Substitutions in a nanobody directed at a bacterial DUF2750 domain-containing protein

Target, a DUF2750 domain-containing protein: MSKTVKTFAEAAGMTPEARYDYLVEQIKQHKVLWTLQDQDGCVMLTTEDEDCIPMWPTEEAAESWAVDDWSECQTLAIPYDEWHERWVPGMEDDDLFVAVFPVQDDLGVVIPPYELDQRLLTKQSH

Starting binder, a 119-residue nanobody (VHH): DVQLVESGGGLVQAGGSLRLSCAASGFTFDEFYMYWGRQAPGKGREWVSGISTGSGNTAYAKSVKGRFTISRDNAKNTLYLQMNNLKPEDTALYYCARGIPFRRGLDYWGQGTQVTVSS

Predicted starting complex, target first:
């Protein structure tokens, strides 16, 4: 069965690689990425020696991750043009990575922003 | 020479409205995300609302969503906060701040404008 639209709960239960595919599909369709911010700016996570900015395909996904210590965070929409023109080059200059669609106990695929942006620029059908 | 100057605060009855302004100078305003925060007496700072550069994407704290509206006029280097249906718990010093989208840390903020909501 070919399914291109999933509920948040269904998408959050997928493997890290499938969540990455889902993120790419959702950004191409809606032209927006979602992240989190608080009173000190953009939320940043550290994994093994990498500083990452988490990115979600929908506001709901970001809101659902923001529990416990993160419960005071607010969602931040990143239009694709701003992602491409400002976030990608700025994050590359700062050696920041993307944590793709984290869920409660799984940070997801961690990639350079350039790699995500390359997938977003390619023409793909699902 | 970065400056952020808030204005428009005052005393208002519950249910009333106020419009805050933040005049920015000394930097390229349209390259920065802008934020409103507030601090009530004896409390820490609370994030209130944010707005992206020129896209108009906005976000709000749950406590103010539906009542407050953030906006900016990049031609006038001015940030606004329209506050409707004000409640006593909205009483605070309101300040604006700037940030770079992909970095942690707000590096400049104004001295604030006092909003006092009486019952």
């Amino acid at each position: 069965m070919s399914k291109t639209v999933k509920t948040f709960a269904e998408a959050a239960g997928m493997t890290p690689e499938a969540r990455y595919d889902y993120l790419v599909e959702q950004i191409k369709q809606h032209k927006v990425l979602w992240t989190l911010q608080d009173q000190d700016g953009c939320v940043m996570l550290t994994t093994e020696d990498e500083d990452c900015i988490p990115m979600w395909p929908t506001e709901e996904a970001a809101e659902s991750w923001a529990v416990d210590d993160w419960s005071e965070c607010q969602t931040l929409a990143i239009p694709y043009d701003e992602w491409h023109e400002r976030w990608v080059p700025g994050m590359e200059d700062d050696d920041l990575f993307v944590a793709v669609f984290p869920v409660q106990d799984d940070l997801g695929v961690v990639i350079p922003p350039y790699e995500l942006d390359q997938r977003l620029l390619t023409k793909q059908s699902h | 020479d970065v400056q952020l100057v808030e204005s428009g605060g005052g005393l208002v009855q519950a249910g009333g409205s106020l419009r805050l302004s933040c005049a920015a100078s000394g930097f390229t305003f349209d390259e920065f995300y802008m934020y409103w925060g507030r601090q009530a007496p004896g409390k820490g700072r609370e994030w209130v609302s944010g707005i992206s550069t020129g896209s108009g994407n906005t976000a709000y704290a749950k406590s103010v969503k539906g009542r407050f509206t953030i906006s900016r006029d990049n031609a006038k280097n001015t940030l606004y906060l329209q506050m409707n249906n004000l409640k006593p718990e909205d009483t605070a010093l309101y300040y604006c701040a700037r940030g770079i989208p992909f970095r942690r840390g707000l590096d400049y903020w104004g001295q604030g404008t006092q909003v006092t909501v009486s019952s």

The site on the target spans an acidic loop (Asp38 to Met44), strand residues including Gln37, Leu76, Ala77 and Pro79, and a helical surface bearing Glu82, Arg86, Trp87, Gly90, Met91 and Asp94. Numbering is sequential along each chain and follows no antibody scheme. All structures and binding outcomes here are computed predictions, and none has been measured. Each mutant is built on and compared with the running best, initially the starting binder.

1. Glu31Asp, Tyr33Lys and Ala59Asn together leave the binder's predicted hold on the target looser. In CDR1, the Glu31 backbone hydrogen-bonds to target Arg86, while Tyr33 lies against target Leu76 and Trp87 and bonds to Glu82. Ala59, in CDR2, only grazes the target. The mutant cannot be placed reliably, so loss of aromatic packing is just one possible cause.

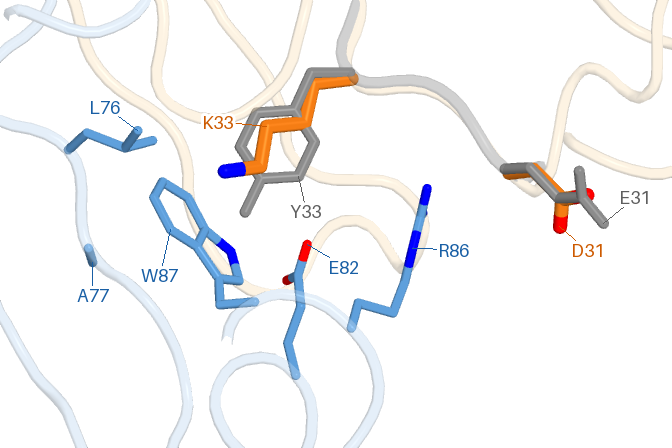
Tyr33Lys and Glu31Asp laid onto the earlier pose, with old side chains gray, new ones orange, and target residues, including Leu76, Glu82, Arg86 and Trp87, blue. Throughout, dashed lines are the polar contacts of just the one model drawn; some don't hold up in repeat predictions, and the text doesn't count them.

2. Phe32Arg with Arg104Lys decreases the binder's predicted affinity. Phe32 in CDR1 has no lasting target contact, whereas Arg104 in CDR3 forms salt bridges with target Asp38 and Asp40, rests on Met44 and bonds to the Cys42 backbone. Lysine may reproduce this network poorly, but the mutant's placement is uncertain and neither substitution is isolated.

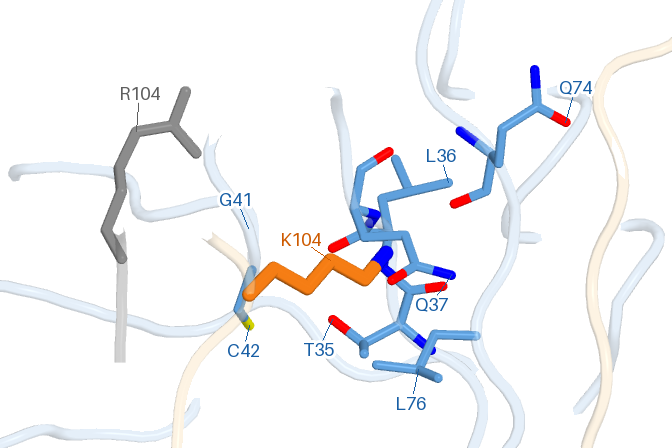
Arg104Lys laid onto the earlier pose, near target Gln37, Gly41 and Cys42.

3. Were the binder to take on Tyr35Leu, Ser55Gly and Arg104Leu, the expected result would be a loss of binding. Leucine can supply neither the hydrogen bond from CDR1 Tyr35 to target Gln37 nor the salt bridges of Arg104. Ser55 in CDR2 has no stable contact to lose. No dependable binding geometry emerges to apportion the effect.

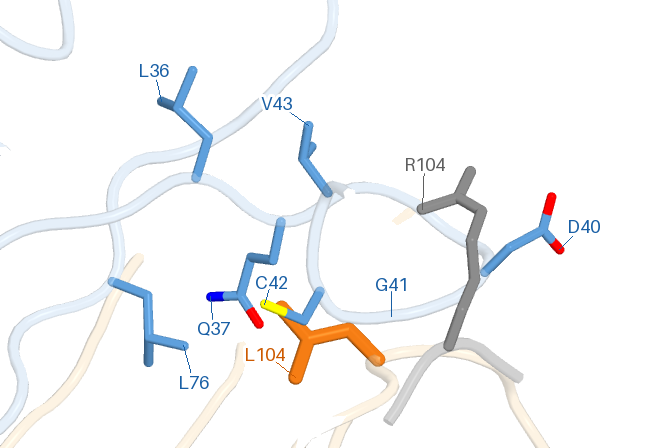
Arg104Leu laid onto the earlier pose, near target Gln37, Asp40 and Cys42.

4. In the Asn57Ala mutant, the binder's modelled hold is essentially unchanged. Asn57 in CDR2 rests against target Ala77, and the smaller alanine only brushes Leu76, Ala77 and Pro79. The asparagine appears to contribute little in this background, and the starting binder remains the running best.

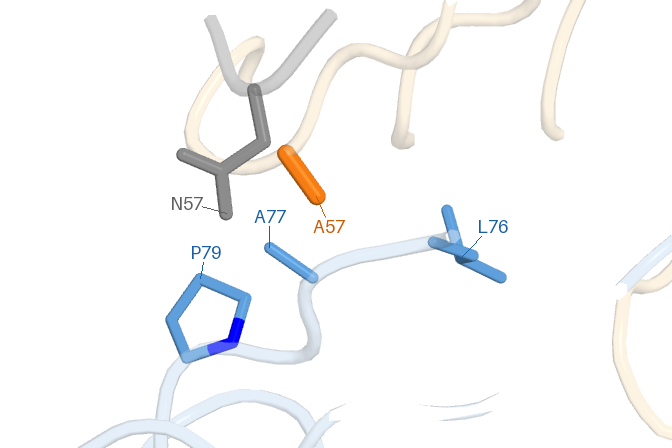
Asn57Ala beside target Leu76, Ala77 and Pro79.

5. Phe102Trp leaves the predicted hold far tighter. This CDR3 residue keeps its packing against target Arg86, Trp87, Gly90 and Met91, now reaches Leu96, and adds hydrogen bonds to Asp94 and the Gly90 backbone. The indole probably fills the site more completely, and it offers an NH donor that phenylalanine lacks. This mutant becomes the running best.

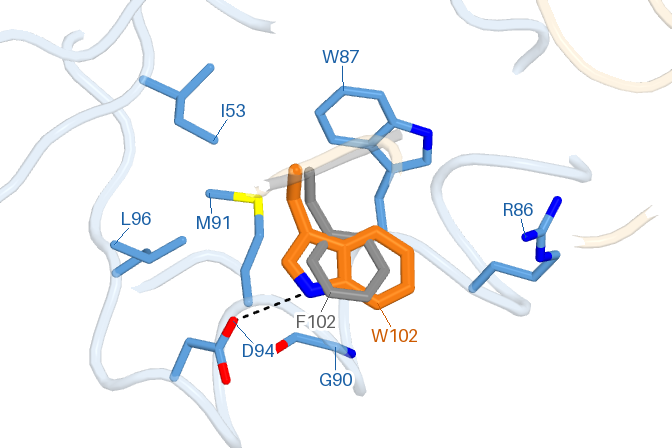
Phe102Trp among target Arg86, Trp87, Gly90, Met91, Asp94 and Leu96.

6. Arg103Leu, Arg104Asp and Leu106Ile, all in CDR3, do not appreciably alter computed affinity. Leu103 trades a salt bridge with target Asp94 for packing, Asp104 only skims the acidic loop, and binder Trp102 loses its hydrogen bonds. However, Ile106 gains packing and a backbone hydrogen bond with target Gln39, and binder Tyr33 and Tyr35 bond to target Trp87 and Gln37, respectively. These gains may offset the losses. The substitutions are not retained.

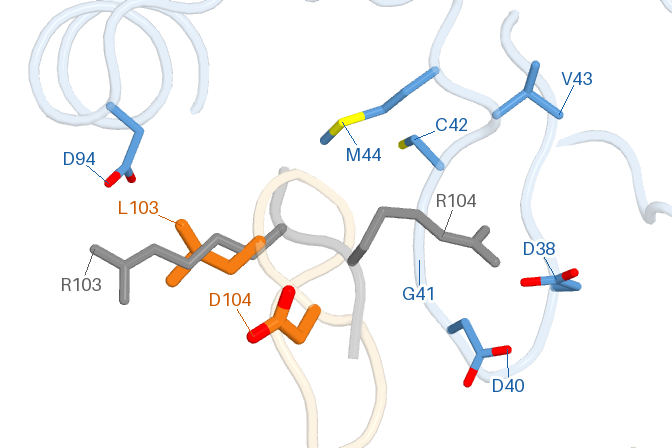
Arg104Asp and Arg103Leu with target Asp38, Asp40, Met44 and Asp94.

7. Were the binder, now carrying Trp102, to take on Asn57Ala, a loss of binding would be predicted. Alanine meets target Pro79 but gives up packing on Ala77 and a hydrogen bond to its backbone. Binder Trp102 also loses its hydrogen bonds, and new contacts elsewhere apparently fail to compensate. The Ala77 bond is absent from the starting complex, which may explain the contrast with mutant 4.

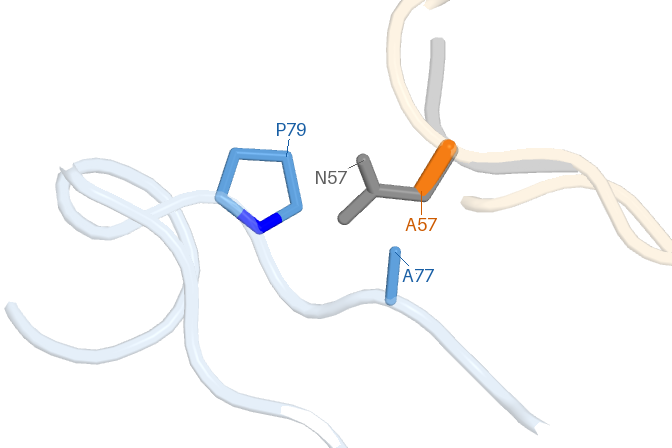
Asn57Ala near target Ala77 and Pro79, with the old binder laid onto the new pose.

8. In the Arg104Lys single mutant, the modelled hold is weaker. Lysine keeps the positive charge yet only grazes target Asp40 and Met44, losing the salt bridges and the bonds to the Gly41 and Cys42 backbone. Binder Trp102 also loses its bond to target Asp94. Charge alone seems a poor replacement for the broad, hydrogen-bonding guanidinium group.

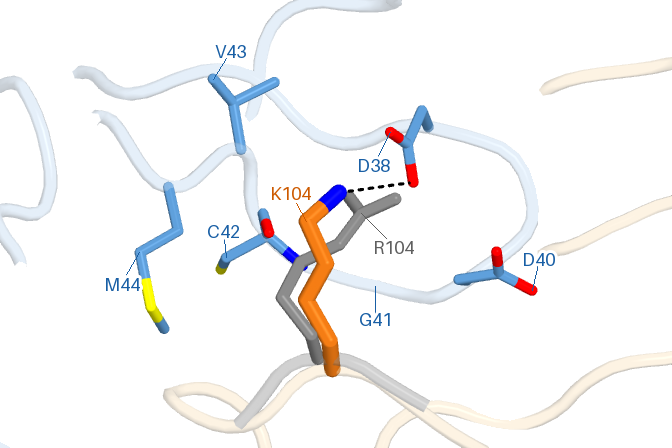
Arg104Lys beside target Asp38, Asp40, Gly41, Cys42 and Met44.

9. Arg104Asn leaves the predicted hold looser than that of the running best. Asparagine still bonds to the target Cys42 backbone and lies against Met44, but its short, neutral side chain cannot form salt bridges with Asp38 and Asp40. Those bridges probably matter unless other changes compensate, as they may in mutant 6.

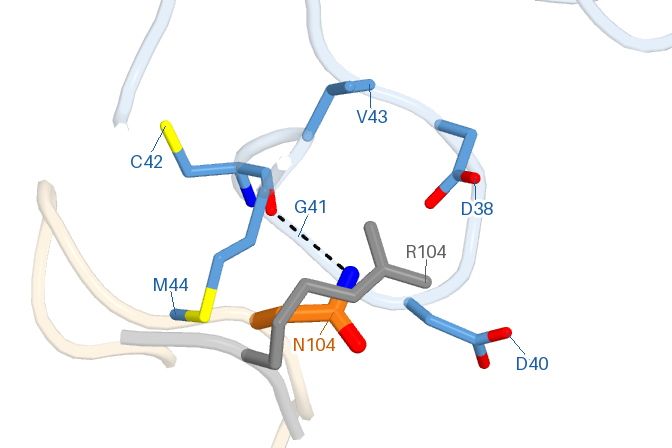
Arg104Asn beside target Asp38, Asp40, Cys42 and Met44.

10. Tyr33Phe increases the binder's computed affinity. The ring stays against target Leu76, while removal of the hydroxyl ends the hydrogen bond to Glu82. Elsewhere, the backbone of binder Tyr60 gains a bond to target Gln74. The hydroxyl seems dispensable, though the local contacts do not explain the gain. Phe33 is carried forward.

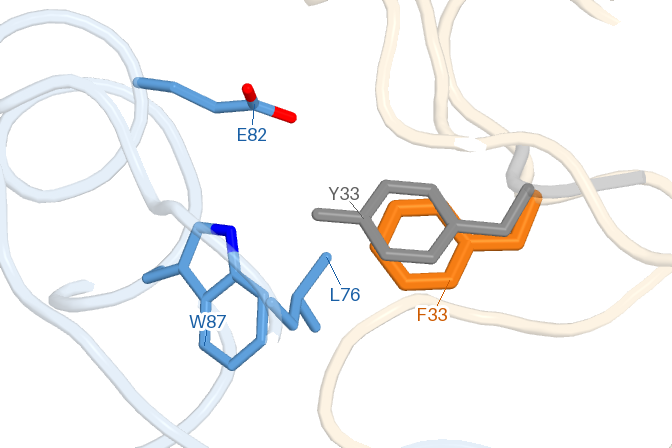
Tyr33Phe with target Leu76, Glu82 and Trp87.

11. Were the binder to take on Thr53Trp, little change in binding would be expected. This CDR2 position exchanges a hydrogen bond to target Glu82 for packing across Glu82, Arg86 and Trp87. Meanwhile, binder Glu31 and Asn57 lose packing on target Arg86 and Leu76, respectively, and binder Trp102 loses its bond to target Gly90. Gains and losses plausibly cancel, and the running best stands.

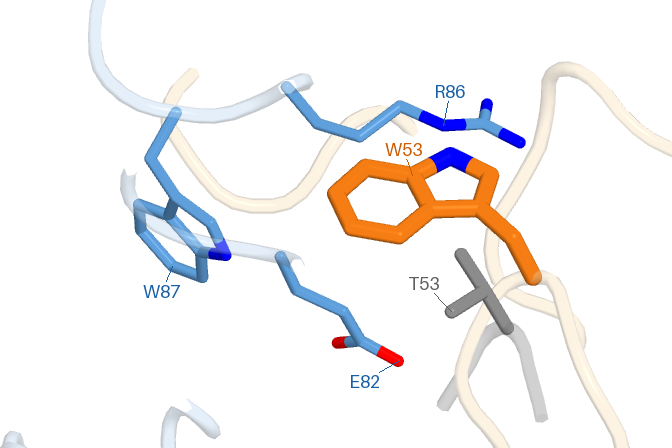
Thr53Trp with target Glu82, Arg86 and Trp87.

12. In the mutant combining Thr53Trp and Asn57Ala, the predicted hold is stronger. Trp53 again covers target Glu82, Arg86 and Trp87, position 57 shifts from target Leu76 and Ala77 to Pro79, and binder Ser52 gains a hydrogen bond to target Glu82. Neither substitution helps when tried singly, so the small alanine may let CDR2 settle around the bulky indole. Both enter the running best.

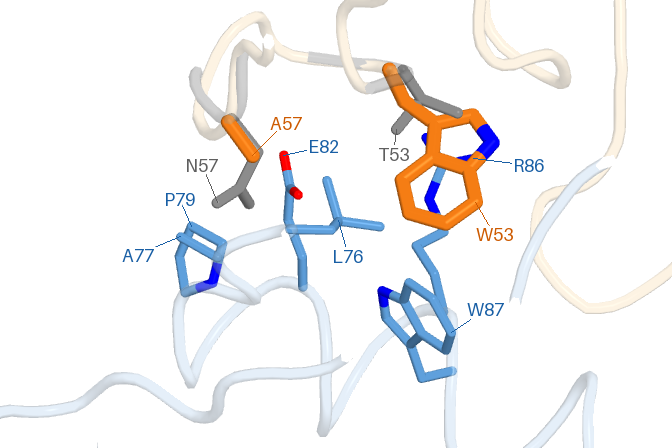
Asn57Ala and Thr53Trp near target Pro79, Glu82, Arg86 and Trp87, with the old binder laid onto the new pose.

13. Ser52Ala leaves the modelled hold far looser. Without its hydroxyl, this CDR2 residue loses the hydrogen bond to target Glu82 and makes no persistent contact. So large an effect from so small a change suggests that the carboxylate needs a well-placed polar partner here.

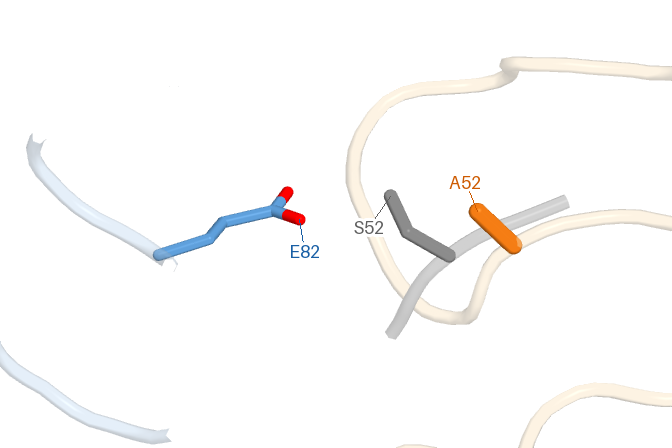
Ser52Ala beside target Glu82.

14. Phe33Tyr, Ser55Gly and Leu106Glu together increase predicted affinity. The restored tyrosine only brushes target Leu76, Ala77, Glu82 and Trp87, whereas phenylalanine packs against Leu76. Position 55 grazes target Glu82 before and after, and position 106 loses its faint contact with target Gln39. These contacts do not explain the gain, and no single substitution can be credited. All three are carried forward.

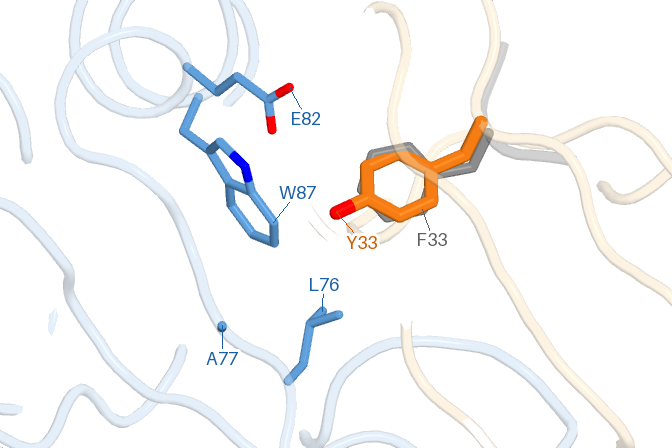
Phe33Tyr with target Leu76, Ala77, Glu82 and Trp87.

15. Were the binder to take on Ser52His, Arg104Ser and Gly105Arg, the computed result would be a large loss of binding. His52 still bonds to target Glu82 and adds a bond to the Ala77 backbone. In CDR3, however, Ser104 loses the salt bridges, and Arg105 lacks the backbone hydrogen bond that glycine makes with target Asp40. Release of the acidic loop is a likely cause, although the substitutions are not separated.

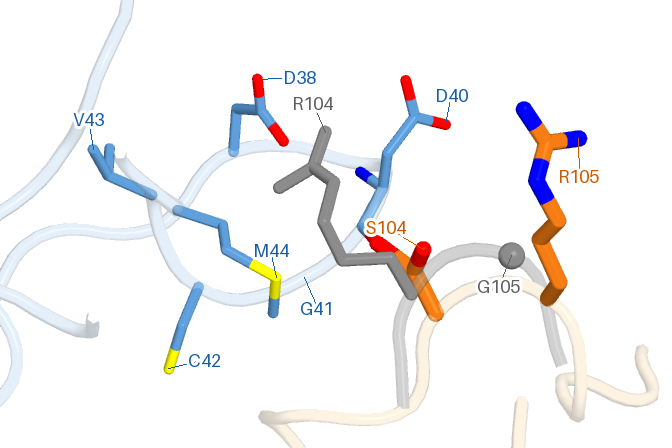
Arg104Ser and Gly105Arg beside target Asp38, Asp40, Gly41 and Cys42.

The best design overall is mutant 14, predicted to bind far better than the starting binder. It differs from the start by Thr53Trp, Ser55Gly, Asn57Ala, Phe102Trp and Leu106Glu.

Final binder: DVQLVESGGGLVQAGGSLRLSCAASGFTFDEFYMYWGRQAPGKGREWVSGISWGGGATAYAKSVKGRFTISRDNAKNTLYLQMNNLKPEDTALYYCARGIPWRRGEDYWGQGTQVTVSS

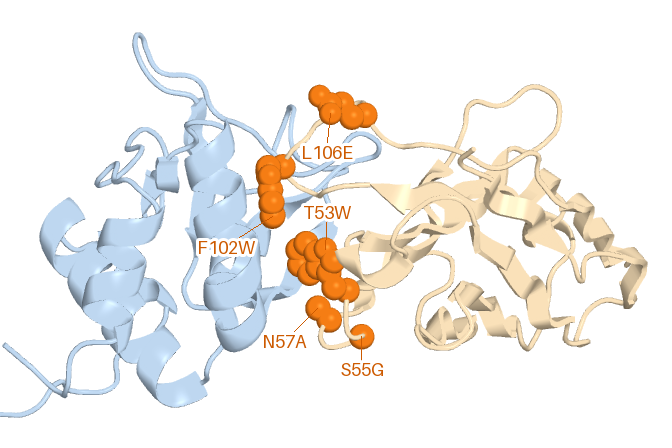
The final complex, with the target pale blue, the binder pale orange, and side chains that differ from the start as orange spheres.

Against the target's helical surface, the predictions favor large aromatic side chains. The clearest case is binder Trp102, which combines broad packing with a hydrogen bond to target Asp94, also the salt-bridge partner of binder Arg103. In CDR2, they favor Trp53 paired with a small Ala57, and a serine at position 52 to bond with target Glu82. Binder position 33 accommodates either phenylalanine or tyrosine.

At the target's acidic loop, they favor binder Arg104, which engages both carboxylates and the backbone. Binder Pro101 and Gly105 add backbone hydrogen bonds and framework Trp47 packs nearby, though none is tested alone. The predictions argue against removing the Ser52 hydroxyl, replacing Arg104 with lysine or asparagine, or introducing Ala57 alongside Trp102 without Trp53.